Student: What stands out on this target, an archaeal winged helix-turn-helix, is a tryptophan on a loop, with glutamates close by. Here are the sequences.

Target: MKLTNEEILVIKGVGEEPGWIIGISSHINMNREEVERILQKFKELKLAQVDKDGIWTLTQKGEEIYTERF

Starting nanobody: QVQLQESGGGLVQAGGSLRLSCAASGGTGSLKDMAWFRQAPGKAREFAAGIDWNSGITDYEDSVKGRFTISRDNAKNTMYLQMNSLKPEDTAVYYCAAAFLYRRPDGRHHSAEFYWGKGTQVTVSS

This is the structural model for those sequences.
């Protein structure tokens, strides 16, 4: 799967410090709206998931990308 | 053990203001983020406002932008929510929430743990 540099950063951010978007975006120093857009794409691609309280984590597939790259 | 203590809820007329507080204590991890969630009668609990603890960067749900202001006092481990121009639809139980990071033994990842307060009732009469 081919990801942009920004998308790779979001994988890193969620993998290192899963949680709310505000925490993820601050961790990787990326615009909150851009992070949200990428996370929604990852949800559709089953690379990331979010629970009822807005907590983002990587799926198993997303974790494989994180581990391969980092 | 992490404890979150909310205060400041109550009954207020529409157009009025309230200030909520939430003090965090305990725990051995790093406080990463704090947030306010709210649950209106018959509805799911939803995010209202959040703050990244180290940077102070804030985030708001659209329906509260411009009316609610989240802030923090790092020295007291306390988060605040200033609620202005209150509307009847703001009536809800407001929950304090906190995310703590714990470094995993492998040294590569953090575990994130999330804690919730008991909630404080805010009622806005018309």
């Amino acid at each position: 799967m081919k990801l942009t540099n920004e998308e790779i950063l979001v994988i890193k951010g969620v993998g290192e410090e899963p949680g709310w978007i505000i925490g993820i975006s601050s961790h990787i120093n990326m615009n909150r709206e851009e992070v949200e857009r990428i996370l929604q794409k990852f949800k559709e691609l089953k690379l990331a998931q979010v629970d009822k309280d807005g907590i983002w984590t990587l799926t198993q597939k997303g974790e494989e990308i994180y581990t391969e790259r980092f | 053990q992490v404890q979150l203590q909310e205060s400041g809820g109550g009954l207020v007329q529409a157009g009025g203001s309230l200030r909520l507080s939430c003090a965090a204590s305990g725990g051995t991890g790093s406080l990463k983020d704090m947030a306010w969630f709210r649950q209106a009668p018959g509805k799911a609990r939803e995010f209202a406002a959040g703050i990244d603890w180290n940077s102070g960067i804030t985030d708001y749900e659209d329906s509260v932008k411009g009316r609610f202001t989240i802030s923090r006092d790092n020295a007291k481990n306390t988060m605040y929510l200033q609620m202005n121009s209150l509307k009847p639809e703001d009536t809800a139980v407001y929950y304090c929430a906190a995310a703590f990071l714990y470094r995993r033994p492998d040294g590569r990842h953090h575990s994130a743990e999330f804690y919730w307060g008991k909630g404080t009732q805010v009622t806005v009469s018309s």

Tutor: That is target W20, numbering each chain sequentially rather than by an antibody scheme. Binder D33, A35, F37, A97, A99 and F114 surround it. All structures and binding outcomes here are computer predictions, not measurements. Each mutant is compared with the parent, the best design so far.

Student: What does H110->N do in the binder's CDR3?

Tutor: Predicted binding is about the same, so the parent stays. Histidine's backbone hydrogen bonds to that of target E16, while asparagine only grazes that stretch. Binder K32 gains packing on target E17, which may compensate.

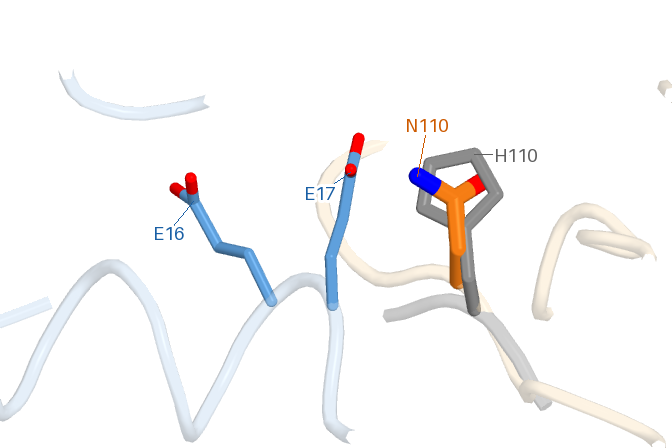
H110->N beside target E16 and E17, with the old side chain gray, the new one orange and target residues blue. Dashes in these pictures mark polar contacts in a single prediction; the discussion ignores those that don't recur across predictions.

Student: And A35->M, in CDR1?

Tutor: The modelled interaction hardly changes. Both side chains rest on target W20, and binder D52 and S55 gain hydrogen bonds to target S26. There seems to be room for a flexible methionine, but no reward.

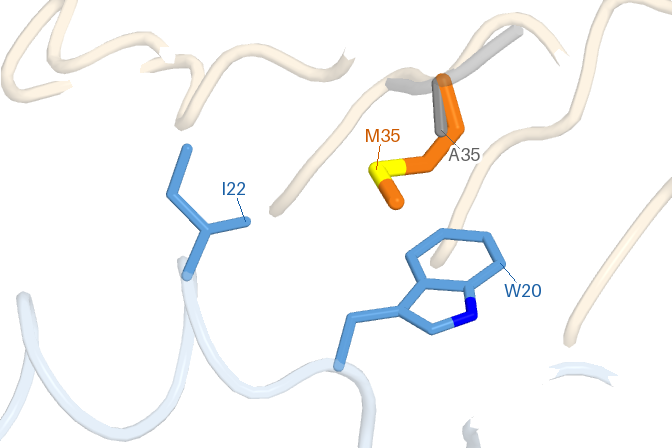
A35->M with target W20 and I22.

Student: What about A98->E with F114->W, both in CDR3?

Tutor: That mutant is a far poorer predicted binder. In the parent, A98 only brushes target W20, while F114 lies against target G19, W20 and I55. The mutant has no reliable placement on the target. A buried charge or an oversized ring could be responsible, but I cannot separate them.

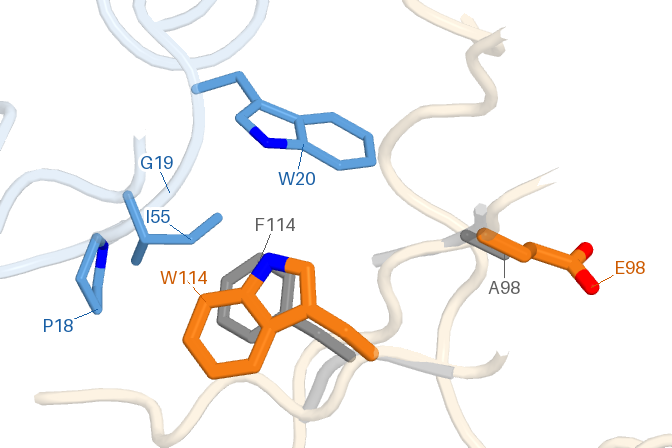
F114->W and A98->E with target P18, G19, W20 and I55.

Student: How does L101->R fare in CDR3?

Tutor: The modelled interaction gets weaker. Leucine packs against target E17, and arginine forms a salt bridge with it. But binder K32 loses its own bridge to E17, along with its packing and backbone hydrogen bond at target G23. The new charge appears to displace a well-placed one.

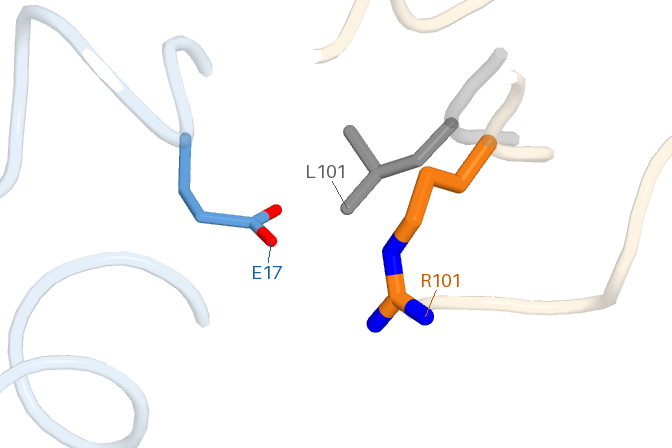
L101->R with target E17.

Student: Suppose D59->P in CDR2 comes with H110->N?

Tutor: Predicted binding falls sharply. Proline keeps the packing on target I22 and R32 but cannot form aspartate's salt bridge to R32. Binder I57 also leaves target I22, and N110 again lacks the backbone bond to target E16. Since H110->N alone is neutral, proline is the likelier cause.

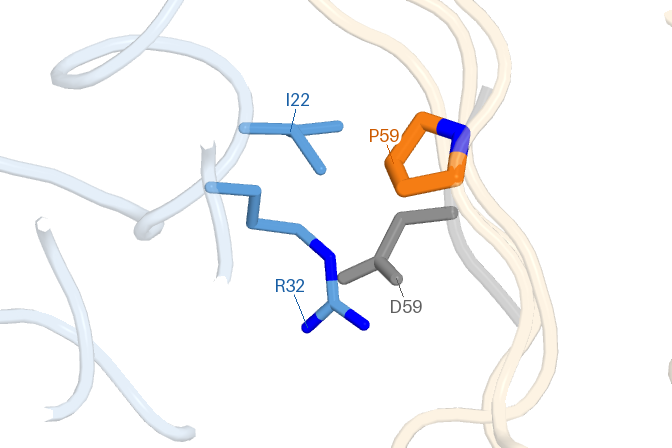
D59->P with target I22 and R32.

Student: What happens with A98->P in CDR3?

Tutor: The modelled interaction gets much weaker, and no convincing pose emerges. Alanine scarcely contacts target W20, so I infer a structural role. Both mutants that replace it lose their pose, as though it helps set up CDR3.

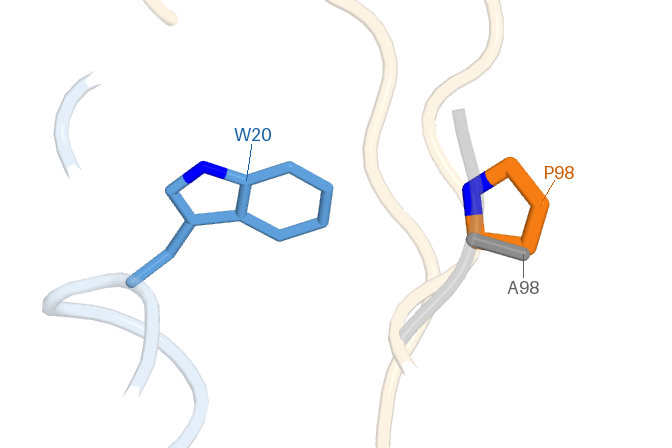
A98->P with target W20.

Student: And S55->G, in CDR2?

Tutor: It comes out level with the parent in predicted binding. Serine skims target S26, and glycine makes no lasting contact. Binder D52 and W53 gain hydrogen bonds to S26, while binder K32 and A99 lose packing on target G23 and W20, respectively. These shifts may cancel.

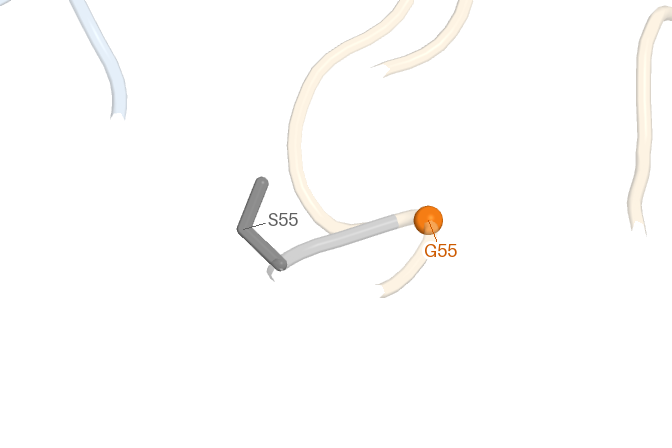
S55->G, with the old binder laid onto the new pose and no target residue near enough to draw.

Student: How about I57->V in CDR2 with A97->P in CDR3?

Tutor: Together they make a poorer predicted binder. Valine still meets target I22 and proline still meets target W20, but binder A99 loses its contact with that tryptophan. Proline may distort the base of CDR3, though neither edit is isolated.

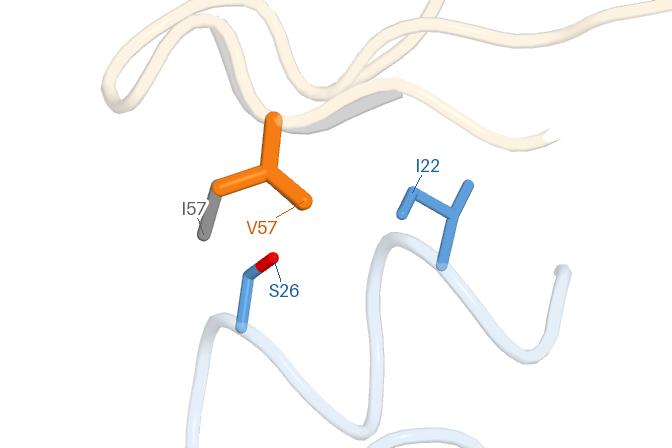
I57->V with target I22 and S26.

Student: What does D33->S do in CDR1?

Tutor: The modelled interaction holds steady. Serine sits against target W20 just as aspartate does, so the negative charge seems dispensable.

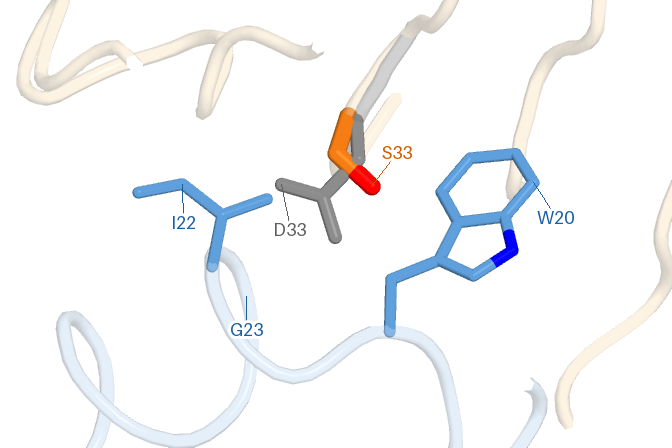
D33->S with target W20, I22 and G23.

Student: And D59->E, in CDR2?

Tutor: Predicted binding weakens. Glutamate keeps both the packing on target I22 and R32 and the salt bridge to R32, so the contacts do not explain it. Perhaps the shorter aspartate holds that charge pair with less strain.

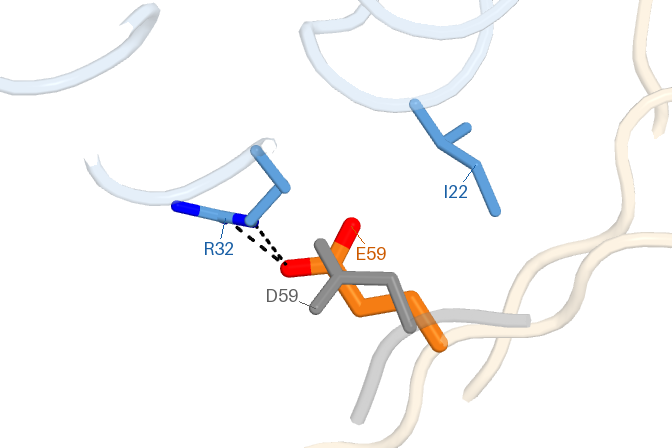
D59->E with target I22 and R32.

Student: What about D52->Y in CDR2 with L101->F in CDR3?

Tutor: This is a much poorer predicted binder. Tyrosine extends aspartate's contact with target S26 to G23, while phenylalanine loses leucine's hold on target E17. Binder K32 gives up its salt bridge to E17 and its contacts with G23. Either ring could be crowding the lysine.

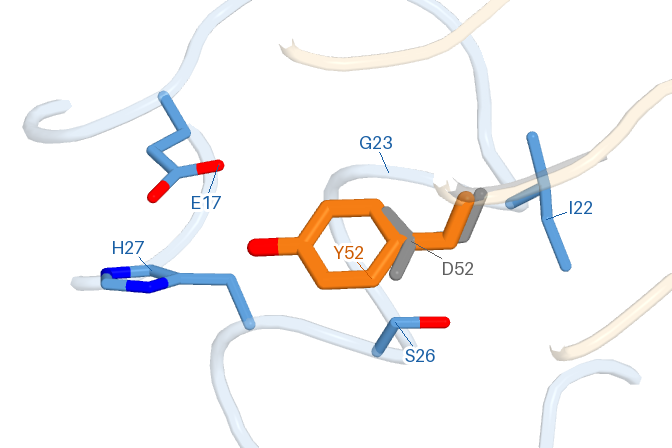
D52->Y with target E17, I22, G23, S26 and H27.

Student: And L101->H, in CDR3?

Tutor: The modelled interaction gets weaker. Histidine keeps the packing on target E17 and adds a hydrogen bond to the backbone of target P18, but binder K32 stops packing on target G23. Every mutant replacing L101 loses that contact, suggesting that leucine leaves the lysine best positioned.

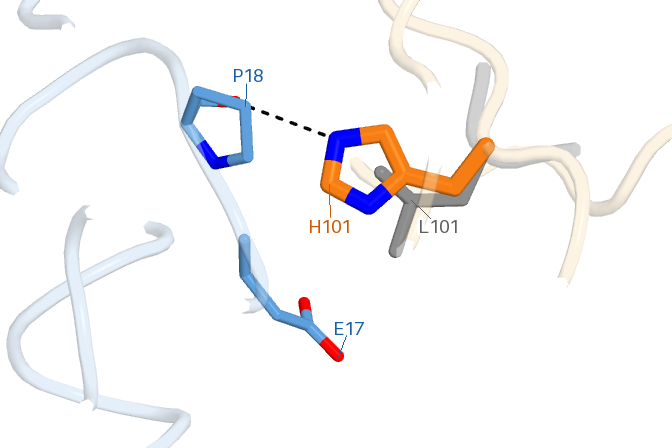
L101->H with target E17 and P18.

Student: What comes of A99->W in CDR3?

Tutor: Predicted binding drops steeply. Alanine touches just target W20, whereas tryptophan also reaches target P18, G19 and I55 and hydrogen bonds to the P18 backbone. The added contacts do not account for the drop. Possibly the large ring spoils the close fit around target W20.

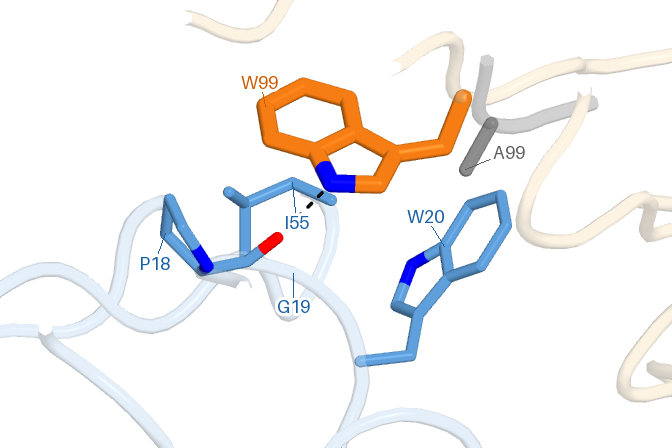
A99->W with target P18, G19, W20 and I55.

Student: And A112->P, in CDR3?

Tutor: The modelled interaction gets stronger, and this mutant becomes the parent. Proline packs on target P18 as alanine does. Binder D33 gains a hydrogen bond to the backbone of target G23, and binder D52 one to target S26. Proline restricts the backbone, so it may hold CDR3 in a shape that fits.

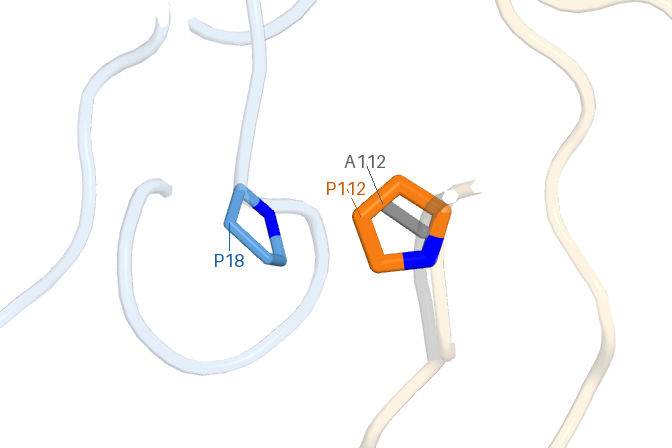
A112->P with target P18.

Student: On that parent, what does R108->Y do in CDR3?

Tutor: It gives a poorer predicted binder. Arginine hydrogen bonds to the backbone of target F70, while tyrosine finds no stable partner. Binder H110 also loses a hydrogen bond to the backbone of target E16. Arginine's long, polar side chain probably helps tether this end of the loop.

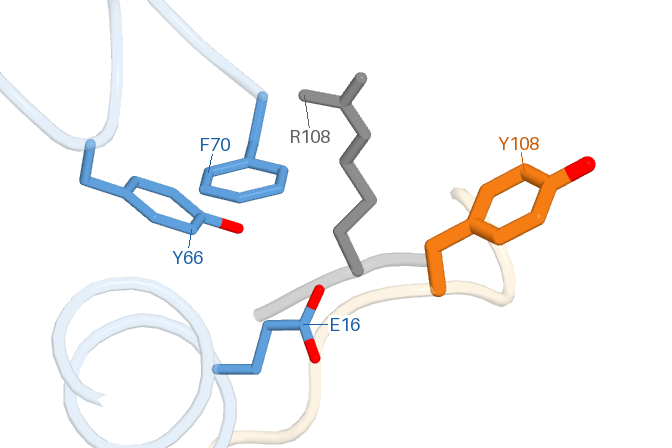
R108->Y with target E16, Y66 and F70.

Student: How do H109->Q and F114->Y fare together in CDR3?

Tutor: The modelled interaction is far weaker. Histidine packs on target Y66, which glutamine only grazes. Tyrosine keeps phenylalanine's packing and adds a hydrogen bond to the backbone of target P18. Yet binder D33, A99 and R108 lose contacts with target G23, W20 and F70, respectively. Either edit could be unseating the binder.

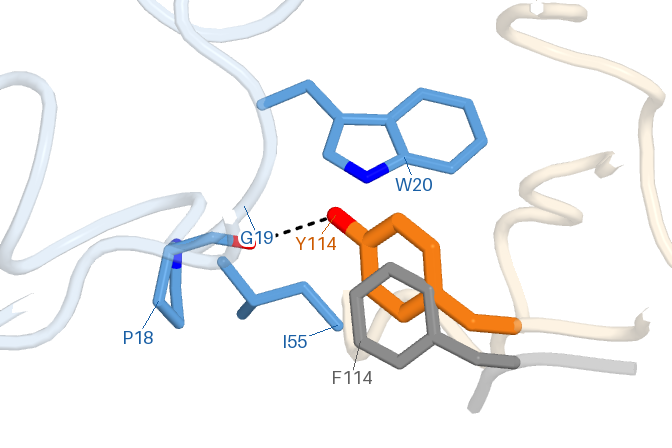
F114->Y with target P18, G19, W20 and I55.

Student: And P112->F, in CDR3?

Tutor: Predicted binding suffers badly. Phenylalanine reaches target E17 as well as P18, but binder H110 loses its packing on E17, and binder D33 its hydrogen bond to target G23. With proline ahead of alanine and phenylalanine far behind, this spot seems to suit something compact and rigid.

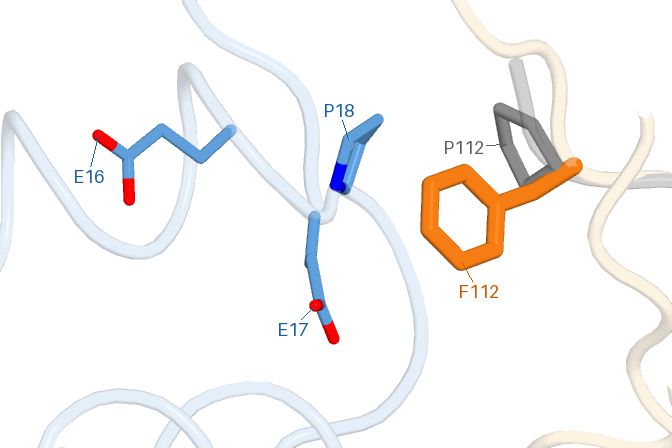
P112->F with target E16, E17 and P18.

Student: What does I57->A do in CDR2?

Tutor: It is a better predicted binder and takes over as the parent, keeping P112. Isoleucine makes only glancing contact with target I22 by now, and alanine does likewise with target I22 and S26. Binder D33 and D52 even lose their hydrogen bonds to target G23 and S26, so the contacts leave the gain unexplained.

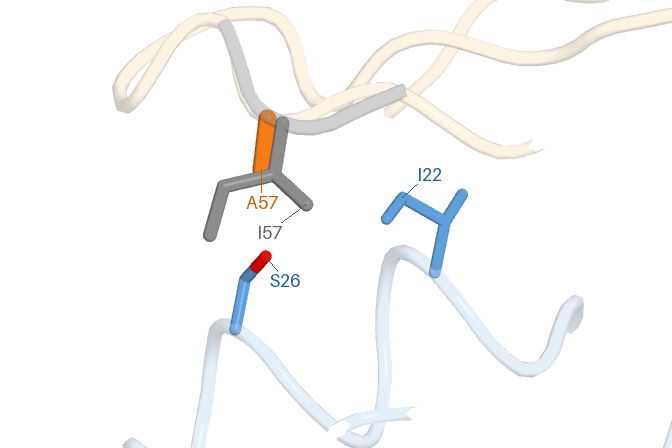
I57->A with target I22 and S26.

Student: What about H109->R with F114->L, in CDR3?

Tutor: The modelled interaction strengthens, and both edits are kept. Histidine hydrogen bonds to target E63 and packs on target Y66. Arginine keeps that packing, forms a salt bridge with E63, and packs on target G15 while hydrogen bonding to its backbone. Leucine stays on target W20 but trades target G19 and I55 for D53. Binder D33 regains its bond to target G23, though binder R45 loses its salt bridge to target D53. Arginine suits this acidic edge, but the credit belongs to the pair.

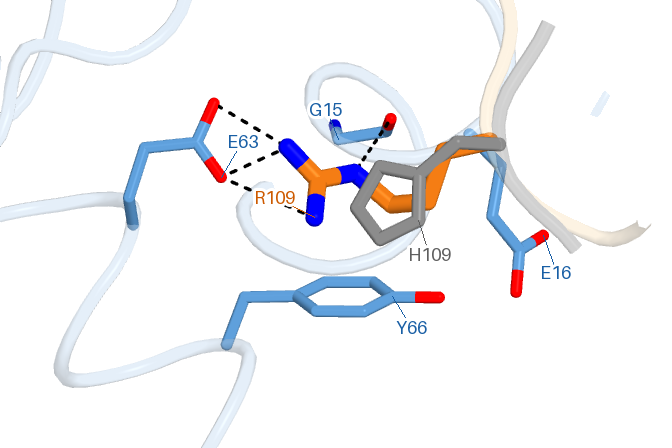
H109->R with target G15, E16, E63 and Y66.

Student: Which design is best overall?

Tutor: This last mutant, carrying I57->A, H109->R, A112->P and F114->L. It is a far better predicted binder than the starting nanobody, with a confidently modelled interface.

Final sequence: QVQLQESGGGLVQAGGSLRLSCAASGGTGSLKDMAWFRQAPGKAREFAAGIDWNSGATDYEDSVKGRFTISRDNAKNTMYLQMNSLKPEDTAVYYCAAAFLYRRPDGRRHSPELYWGKGTQVTVSS

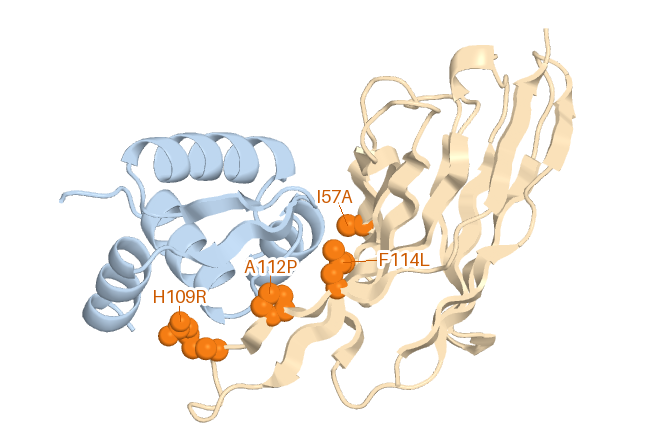
The final complex, with the target pale blue, the binder pale orange and side chains that differ from the start as orange spheres.

Student: So what does this target want from a binder?

Tutor: The predictions favor a close, mostly nonpolar cradle for target W20, built from binder A35, F37, A97, A99 and L114. Position 35 tolerates methionine, but 99 appears to need a small side chain, and A98 is best left alone.

Around that cradle, they favor well-placed charges: binder K32 against target E17 and G23, with L101 alongside, and the short D59 against target R32. Binder R108 and R109 face target E16 and E63, respectively, with R109 supported only in combination with L114. Compact residues do best elsewhere, with proline at 112 against target P18 and alanine at 57 beside target I22.

They disfavor large rings at 99 and 112, tyrosine at 108, proline at 59 or 98, and edits that dislodge binder K32. On this surface, an added contact is no guarantee of stronger predicted binding when existing ones are disturbed.